How does a small helical protein grip a surface where greasy side chains lie among polar and charged ones? Covering the former sheds water favorably, while burying the latter without a partner costs energy. That is the problem posed by the helices and adjoining loop at this site on the cellobiose-specific IIA component of a Propionibacterium PTS system.

Target sequence: MPPSSTVWLMDDGRSGAPAGASSQPDNPTSELSTFSFRIIALAGEAHSLAVQSIRASQHSDFAEAGTLLERAEARLTDCHEVQTEALTAHARGEQLPVDILLIHAQDHLSMASTMIEDAQVFLDIYRRLATSPANPIPLEE

Starting minibinder: SDAEEEARRERREFERVYDVHFLAIAGVALQAQLEGGELGERLIRLSRELAAELLESRDAFEERMAQ

Co-folded model of the target and the binder:
């Protein structure tokens, strides 16, 4: 179910004035920040794809490694599109849902971003090793 | 392909800066909630101004990348 800014608006206390009696969710998980949940899911996917890219690089499957990394980068971009939805609502005067889940989501985003950077480095390293006809053979020196 | 690789690098670099500013905006908004009162109102206004500026920066970035 794709979240929307309209759902976000309803969660930001717009129903707060009559909300004590109204549709205040009785289940905290049904109040999950749709932005935070989406970011966590997308970042997790990006992280998994980056790890798979490293594994492909280890097996010299460089075309596959590149494809996996591009997909990982696309998922990370999707995370930033979700952040942009949140910022846009905030700039319009809607309340930004700052809570522990949002902070946790940013941790996942940071970990995925780092893994993608590492996967790029590993792809480059393994590609160079595969194209070097002379393995560094220790000389008896 | 070189142009595509450079565009990906630029996007990653922009996104690192974007993430830092997103956290700062969220932090100011959280502080506004904790402060309340007149100071809280000034902080939430600042947070929204910063959000608008970041969105403008992202729009400029996306326009440049579309060229």
């Amino acid at each position: 179910m794709p979240p929307s800014s309209t759902v976000w608006l309803m969660d930001d206390g717009r129903s707060g004035a009559p909300a004590g009696a109204s549709s205040q969710p009785d289940n905290p998980t049904s109040e999950l920040s749709t932005f935070s949940f989406r970011i966590i899911a997308l970042a997790g996917e990006a992280h998994s794809l980056a790890v798979q890219s490293i594994r492909a690089s280890q097996h010299s499957d460089f075309a596959e490694a590149g494809t996996l990394l591009e997909r990982a980068e696309a998922r990370l971009t999707d995370c930033h599109e979700v952040q942009t939805e949140a910022l846009t609502a905030h700039a319009r005067g809607e309340q930004l849902p700052v809570d522990i889940l949002l902070i946790h989501a940013q941790d996942h985003l940071s970990m995925a971003s780092t893994m993608i950077e590492d996967a790029q480095v590993f792809l480059d390293i393994y590609r160079r090793l595969a194209t070097s006809p002379a393995n560094p053979i220790p000389l008896e020196e | 392909s070189d142009a595509e690789e450079e565009a990906r690098r630029e996007r990653r670099e922009f996104e690192r800066v974007y993430d830092v500013h997103f956290l700062a905006i969220a932090g100011v908004a959280l502080q506004a909630q904790l402060e309340g009162g007149e100071l809280g109102e000034r902080l939430i206004r600042l947070s929204r101004e910063l959000a608008a500026e970041l969105l403008e920066s992202r729009d400029a970035f996306e326009e440049r990348m579309a060229q």

Every structure and outcome here comes from computation, with nothing measured in an assay. Each round makes substitutions in the binder and compares the variant with the incumbent, the best design so far.

## Round 1: L23K and R58Y

Is this variant predicted to bind less well than the starting design? No, comparable binding is expected. On the first helix, Lys23 keeps leucine's packing against target Gln106 and adds a salt bridge to Asp107. On the second, Tyr58 loses arginine's hydrogen bond to target Thr84. Gain and loss may cancel, and the incumbent stays.

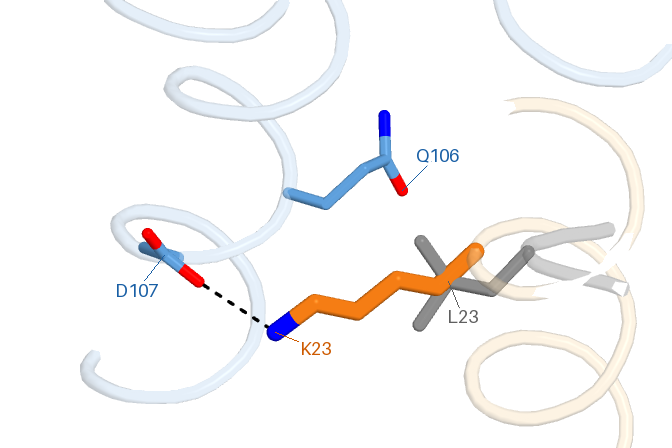
L23K beside target Gln106 and Asp107, with the old side chain gray, the new one orange and target residues blue. These views use one predicted model apiece and draw its polar contacts as dashes; some don't hold up in repeat predictions, and the text doesn't count them.

## Round 2: I25T

Is the I25T variant expected to hold the target more tightly? Seemingly not; its predicted grip stays similar. Ile25, on the first helix, rests against target Leu87, which the smaller, polar threonine only grazes. That contact appears dispensable, and the incumbent stands.

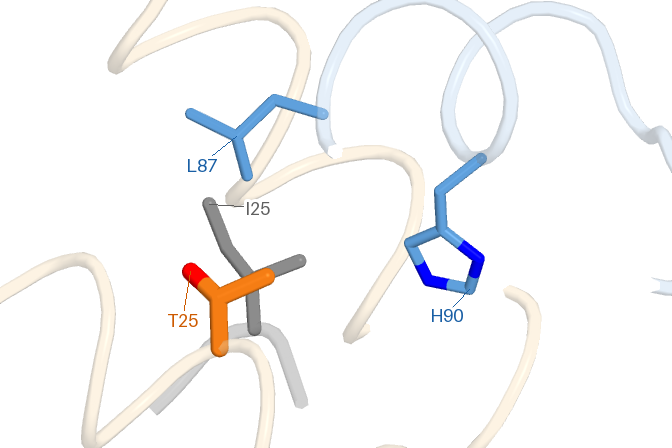
I25T near target Leu87 and His90.

## Round 3: F22L, I25L and L54P

Is this trio enhancing, neutral or detrimental? Strongly detrimental, by prediction, and it is discarded. All three original residues touch target Leu87, but the variant has no reliable placement from which to read contacts. Proline lacks the backbone NH that a helix needs, so Pro54 could disrupt the second helix, though the causes cannot be separated here.

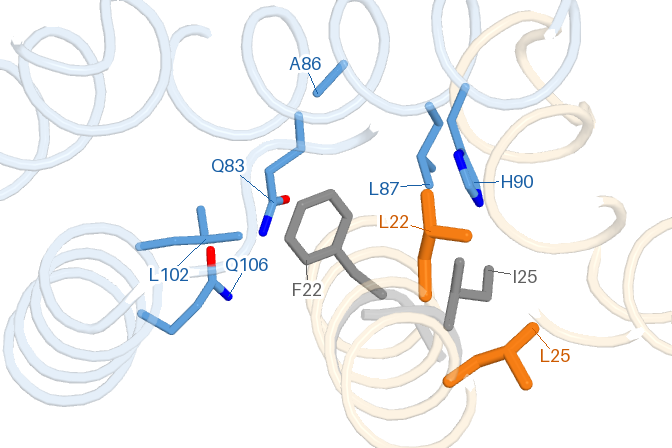
F22L and I25L laid onto the earlier design's pose, near target Gln83, Leu87, His90, Leu102 and Gln106.

## Round 4: F22L

Plainly, does F22L alone help or harm? It harms predicted binding and is dropped. From the first helix, Phe22 spans target Gln83, Leu87, Leu102 and Gln106, whereas leucine reaches only Gln83 and Leu87. Being hydrophobic is apparently insufficient without the ring's reach. This loss is smaller than in round 3, so the other substitutions there probably added damage.

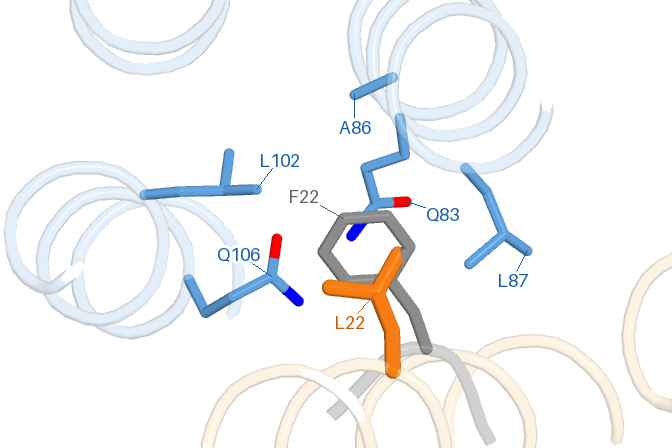
F22L among target Gln83, Ala86, Leu87, Leu102 and Gln106.

## Round 5: E15Q and F22R

What is the expected outcome of this pair? Probably diminished binding, by prediction, so the incumbent remains. Binder Glu15 hydrogen-bonds to target Thr77 and lies against His80, but the variant's pose is too uncertain for comparison. Arg22 would put a charge where the ring meets target leucines, a plausible cost that E15Q prevents us from isolating.

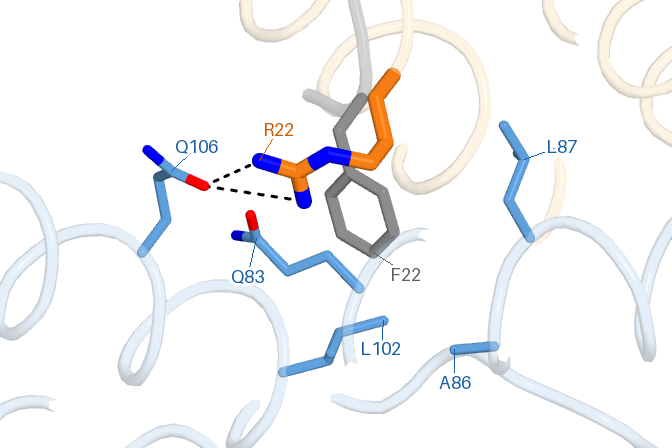
F22R among target Gln83, Ala86, Leu87, Leu102 and Gln106.

## Round 6: R16Y, D19T and L55H

Is this variant modelled to bind more tightly than the incumbent? No, it is predicted to bind far less tightly and is rejected. In the incumbent, Arg16 pairs with target Glu117, Asp19 hydrogen-bonds to His80, and Leu55 covers Leu87 and Thr88. Both binder helices are altered and no dependable pose emerges, leaving the cause unresolved.

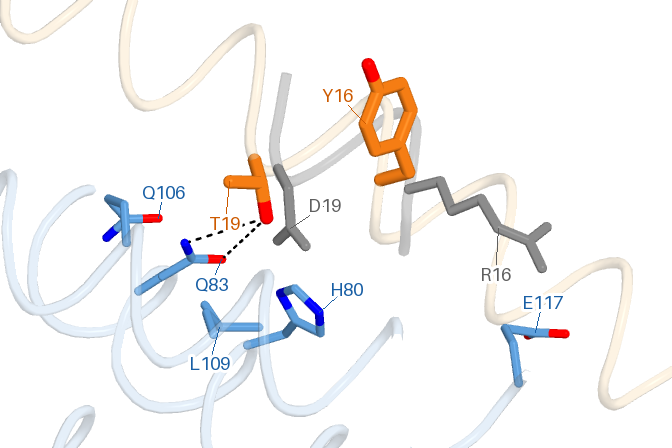
D19T and R16Y near target His80, Gln83, Gln106, Leu109 and Glu117.

## Round 7: R16H, I25V and Q33E

Is weaker binding predicted for these first-helix substitutions? No, comparable binding is expected, and none is kept. His16 gives up the salt bridge to target Glu117, Val25 still meets Leu87, and Glu33, like the glutamine, only skims the target loop. The bridge seems expendable in this setting.

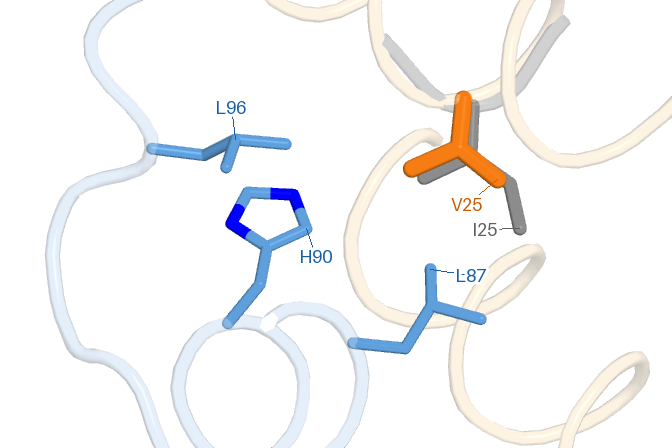
I25V near target Leu87, His90 and Leu96.

## Round 8: I25M and A52W

Do these substitutions tighten the predicted hold? Seemingly not; the modelled grip is similar, so the incumbent stays. Met25 preserves the contact with target Leu87. On the second helix, Trp52 lies against target Ala91 and Arg92, where alanine hardly reached Ala91. Added contact need not bring a net gain.

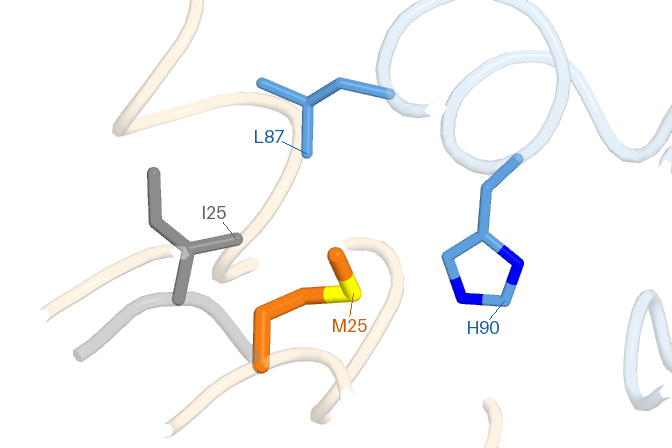
I25M beside target Leu87 and His90.

## Round 9: Y18A and L23F

How would you classify this pair's effect on predicted affinity? Detrimental, as computed, and it is set aside. Binder Tyr18 lies against target His80, Gln83 and Leu87 and hydrogen-bonds to Thr84; alanine keeps none of this. Nearby, binder Phe22, Ile25 and Arg58 also lose contacts. Since Phe23 still meets target Gln106, the missing tyrosine is the likelier cause.

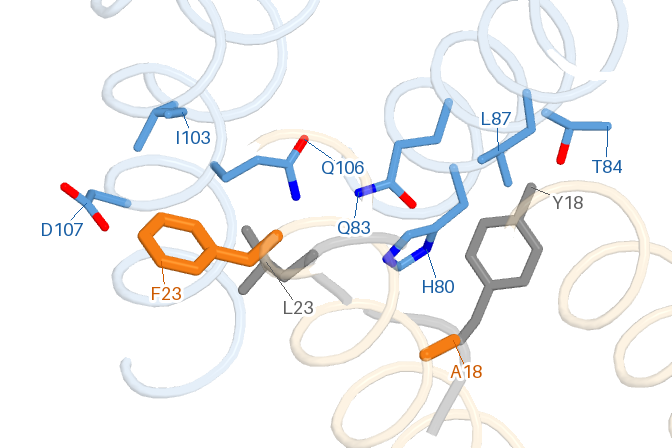
Y18A and L23F near target His80, Gln83, Thr84, Leu87 and Gln106.

## Round 10: A29I

Does A29I help or harm? It helps predicted binding and gives a new incumbent. Ala29, late in the first helix, scarcely reaches target His90 and Val98. Isoleucine packs against both and against Leu96, probably filling a hydrophobic gap where the target helix meets its loop.

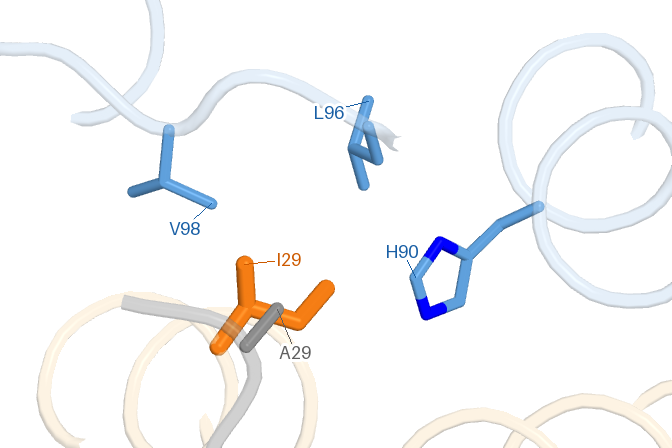
A29I among target His90, Leu96 and Val98.

## Round 11: E15Y and I44E

What should we expect from this pair? Probably improved binding, as modelled, and both are carried forward. Tyr15 gives up glutamate's hydrogen bond to target Thr77 but stays against His80, whose ring may suit an aromatic neighbor. On the second helix, position 44 exchanges a faint contact with target His90 for one with Gln95. Neither substitution can claim the gain alone.

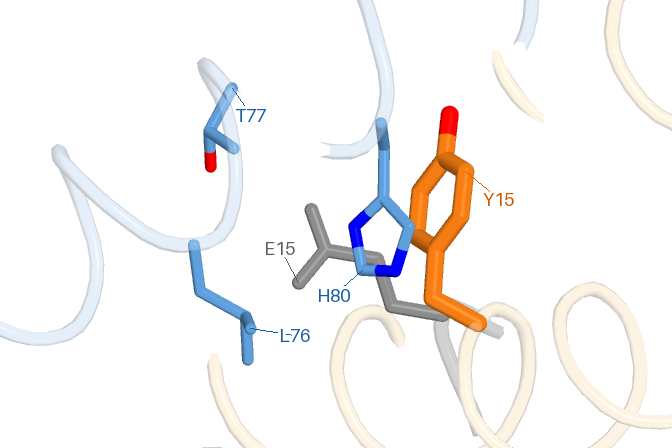
E15Y near target Leu76, Thr77 and His80.

## Round 12: E56R

Is the E56R variant expected to bind more tightly than the incumbent? No, just as tightly by prediction, so it is not adopted. Neither side chain at this second-helix position makes lasting contact with the target, which likely explains why reversing the charge matters little.

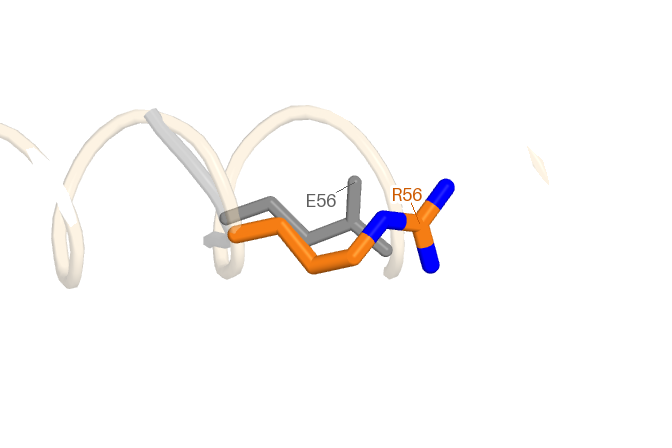
E56R, with no target residue close enough to draw.

## Round 13: R48Y

Is the R48Y variant expected to bind less well? Yes, weaker binding is predicted, and arginine stays. From the second helix, Arg48 donates hydrogen bonds to the backbone of target His90 and Glu94. Tyrosine keeps the packing on His90 and Gly93 but loses those bonds, suggesting that this helix end favors a long, flexible donor.

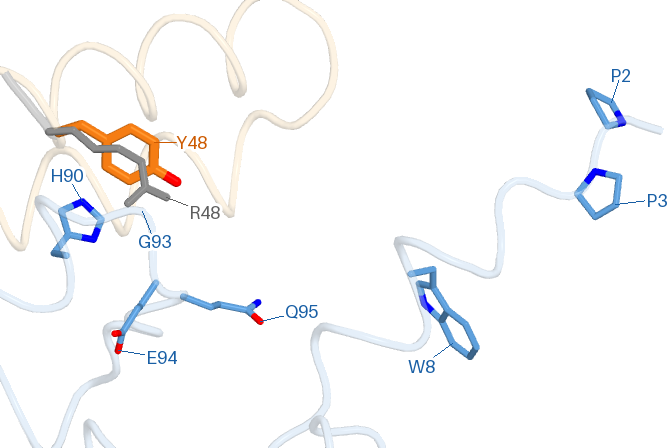
R48Y near target His90, Gly93, Glu94 and Gln95.

## Round 14: A26S, E44A and R48E

Is this variant modelled to hold on more firmly? Seemingly not; its predicted grip loosens, and it is dropped. Ser26 still meets target Val98, and Ala44 only brushes His90. Glu48 cannot donate arginine's hydrogen bonds, echoing round 13, but binder Ile29 also slips off target Leu96, so the cost may be shared.

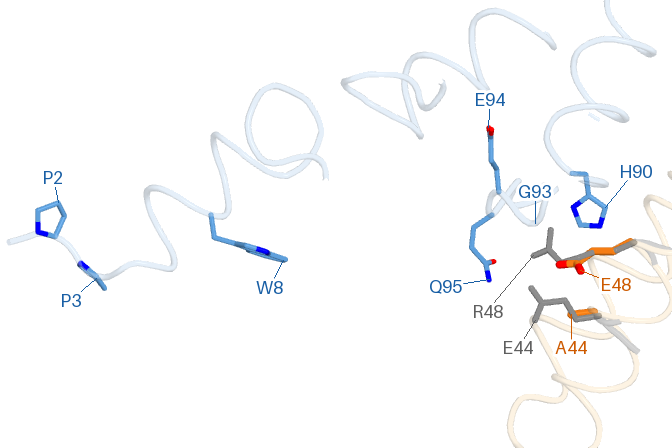
R48E and E44A near target His90, Gly93, Glu94 and Gln95.

## Round 15: R8Y and Y15L

Are these first-helix substitutions enhancing, neutral or detrimental? Detrimental in the prediction, so the incumbent remains. Tyr8 replaces a salt bridge to target Glu73 with a hydrogen bond and packing. Leu15 still touches target His80, while binder Asp19 loses Leu109. New contacts from binder Arg12 to target Ser113 and Glu117 apparently fail to compensate.

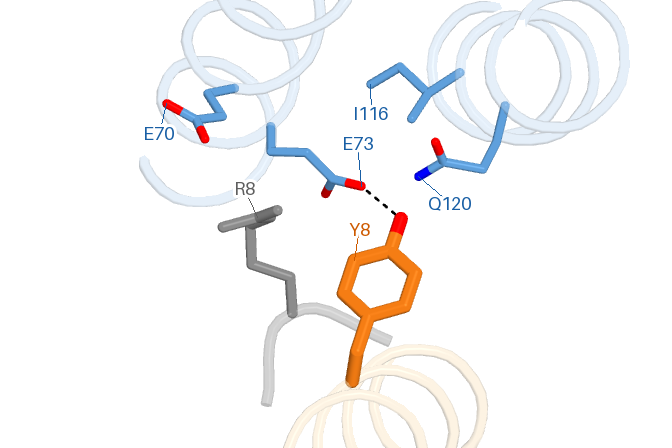
R8Y near target Glu70, Glu73, Ile116 and Gln120.

## Round 16: D19I, H21L and E44R

Do these substitutions help or harm? They help predicted binding, and all pass into the new incumbent. Ile19 trades aspartate's hydrogen bond to target His80 for packing, while still meeting Leu109. Position 21 has no steady target contact before or after, and Arg44 only grazes target His90 and Gln95. Removing a charge beside Leu109 is an attractive explanation, though untested alone.

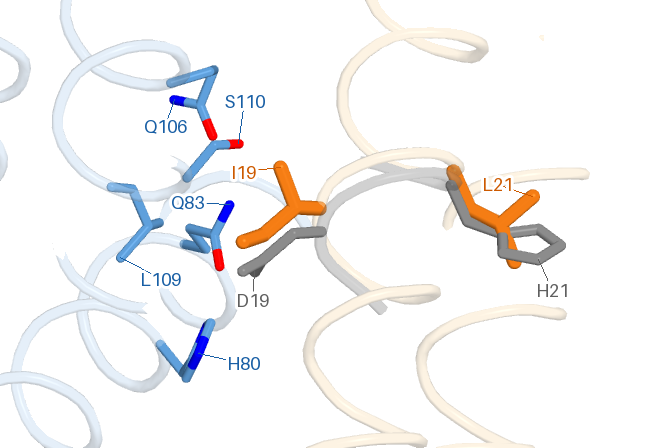
D19I and H21L near target His80, Gln83, Gln106, Leu109 and Ser110.

## Round 17: R8Y, R16Q and R58Y

What is the expected outcome here? Probably much diminished binding, as computed, and the variant is rejected. Gln16 loses the salt bridge to target Glu117, Tyr8 settles against Glu73, which arginine now hardly reaches, and Tyr58 keeps the packing on Thr84. These contacts do not explain so large a drop, since rounds 1 and 7 tolerate losing Arg58 or Arg16. Removing three positive charges together may matter.

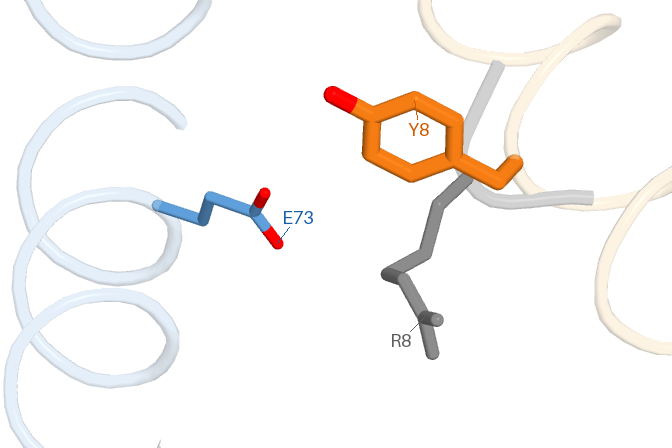
R8Y beside target Glu73.

## What this target favors

The best design comes from round 16 and carries E15Y, D19I, H21L, A29I and I44R relative to the start. Its modelled interface is confident, and its predicted binding is far better.

Final minibinder: SDAEEEARRERREFYRVYIVLFLAIAGVILQAQLEGGELGERLRRLSRELAAELLESRDAFEERMAQ

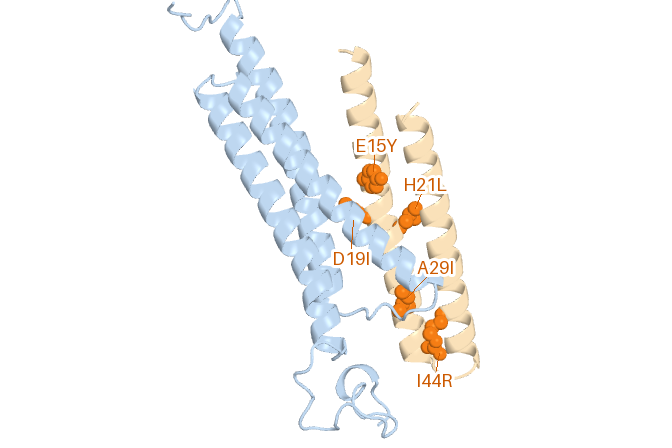
The final complex, with the target pale blue, the binder pale orange and side chains that differ from the start as orange spheres.

The predictions favor an aromatic core: binder Phe22 reaching from target Leu87 to Leu102 and Gln106, and probably Tyr18 hydrogen-bonding to Thr84. Binder Leu54 and Leu55 also cover Leu87. The clearest gain comes from isoleucine at binder position 29, against target His90, Leu96 and Val98. Binder Tyr15 and Ile19 appear to suit target His80, although each arrives with other substitutions.

Around that core, the predictions favor arginine at binder position 48, although its backbone hydrogen bonds are absent from the final model. Binder Arg12 and Arg16 supply positive charge toward target Glu73 and Glu117, while binder positions 25 and 56 tolerate change. The predictions argue against shrinking Phe22 and, less directly, against charging it, trimming Tyr18, putting proline in the second helix or removing several interface arginines at once.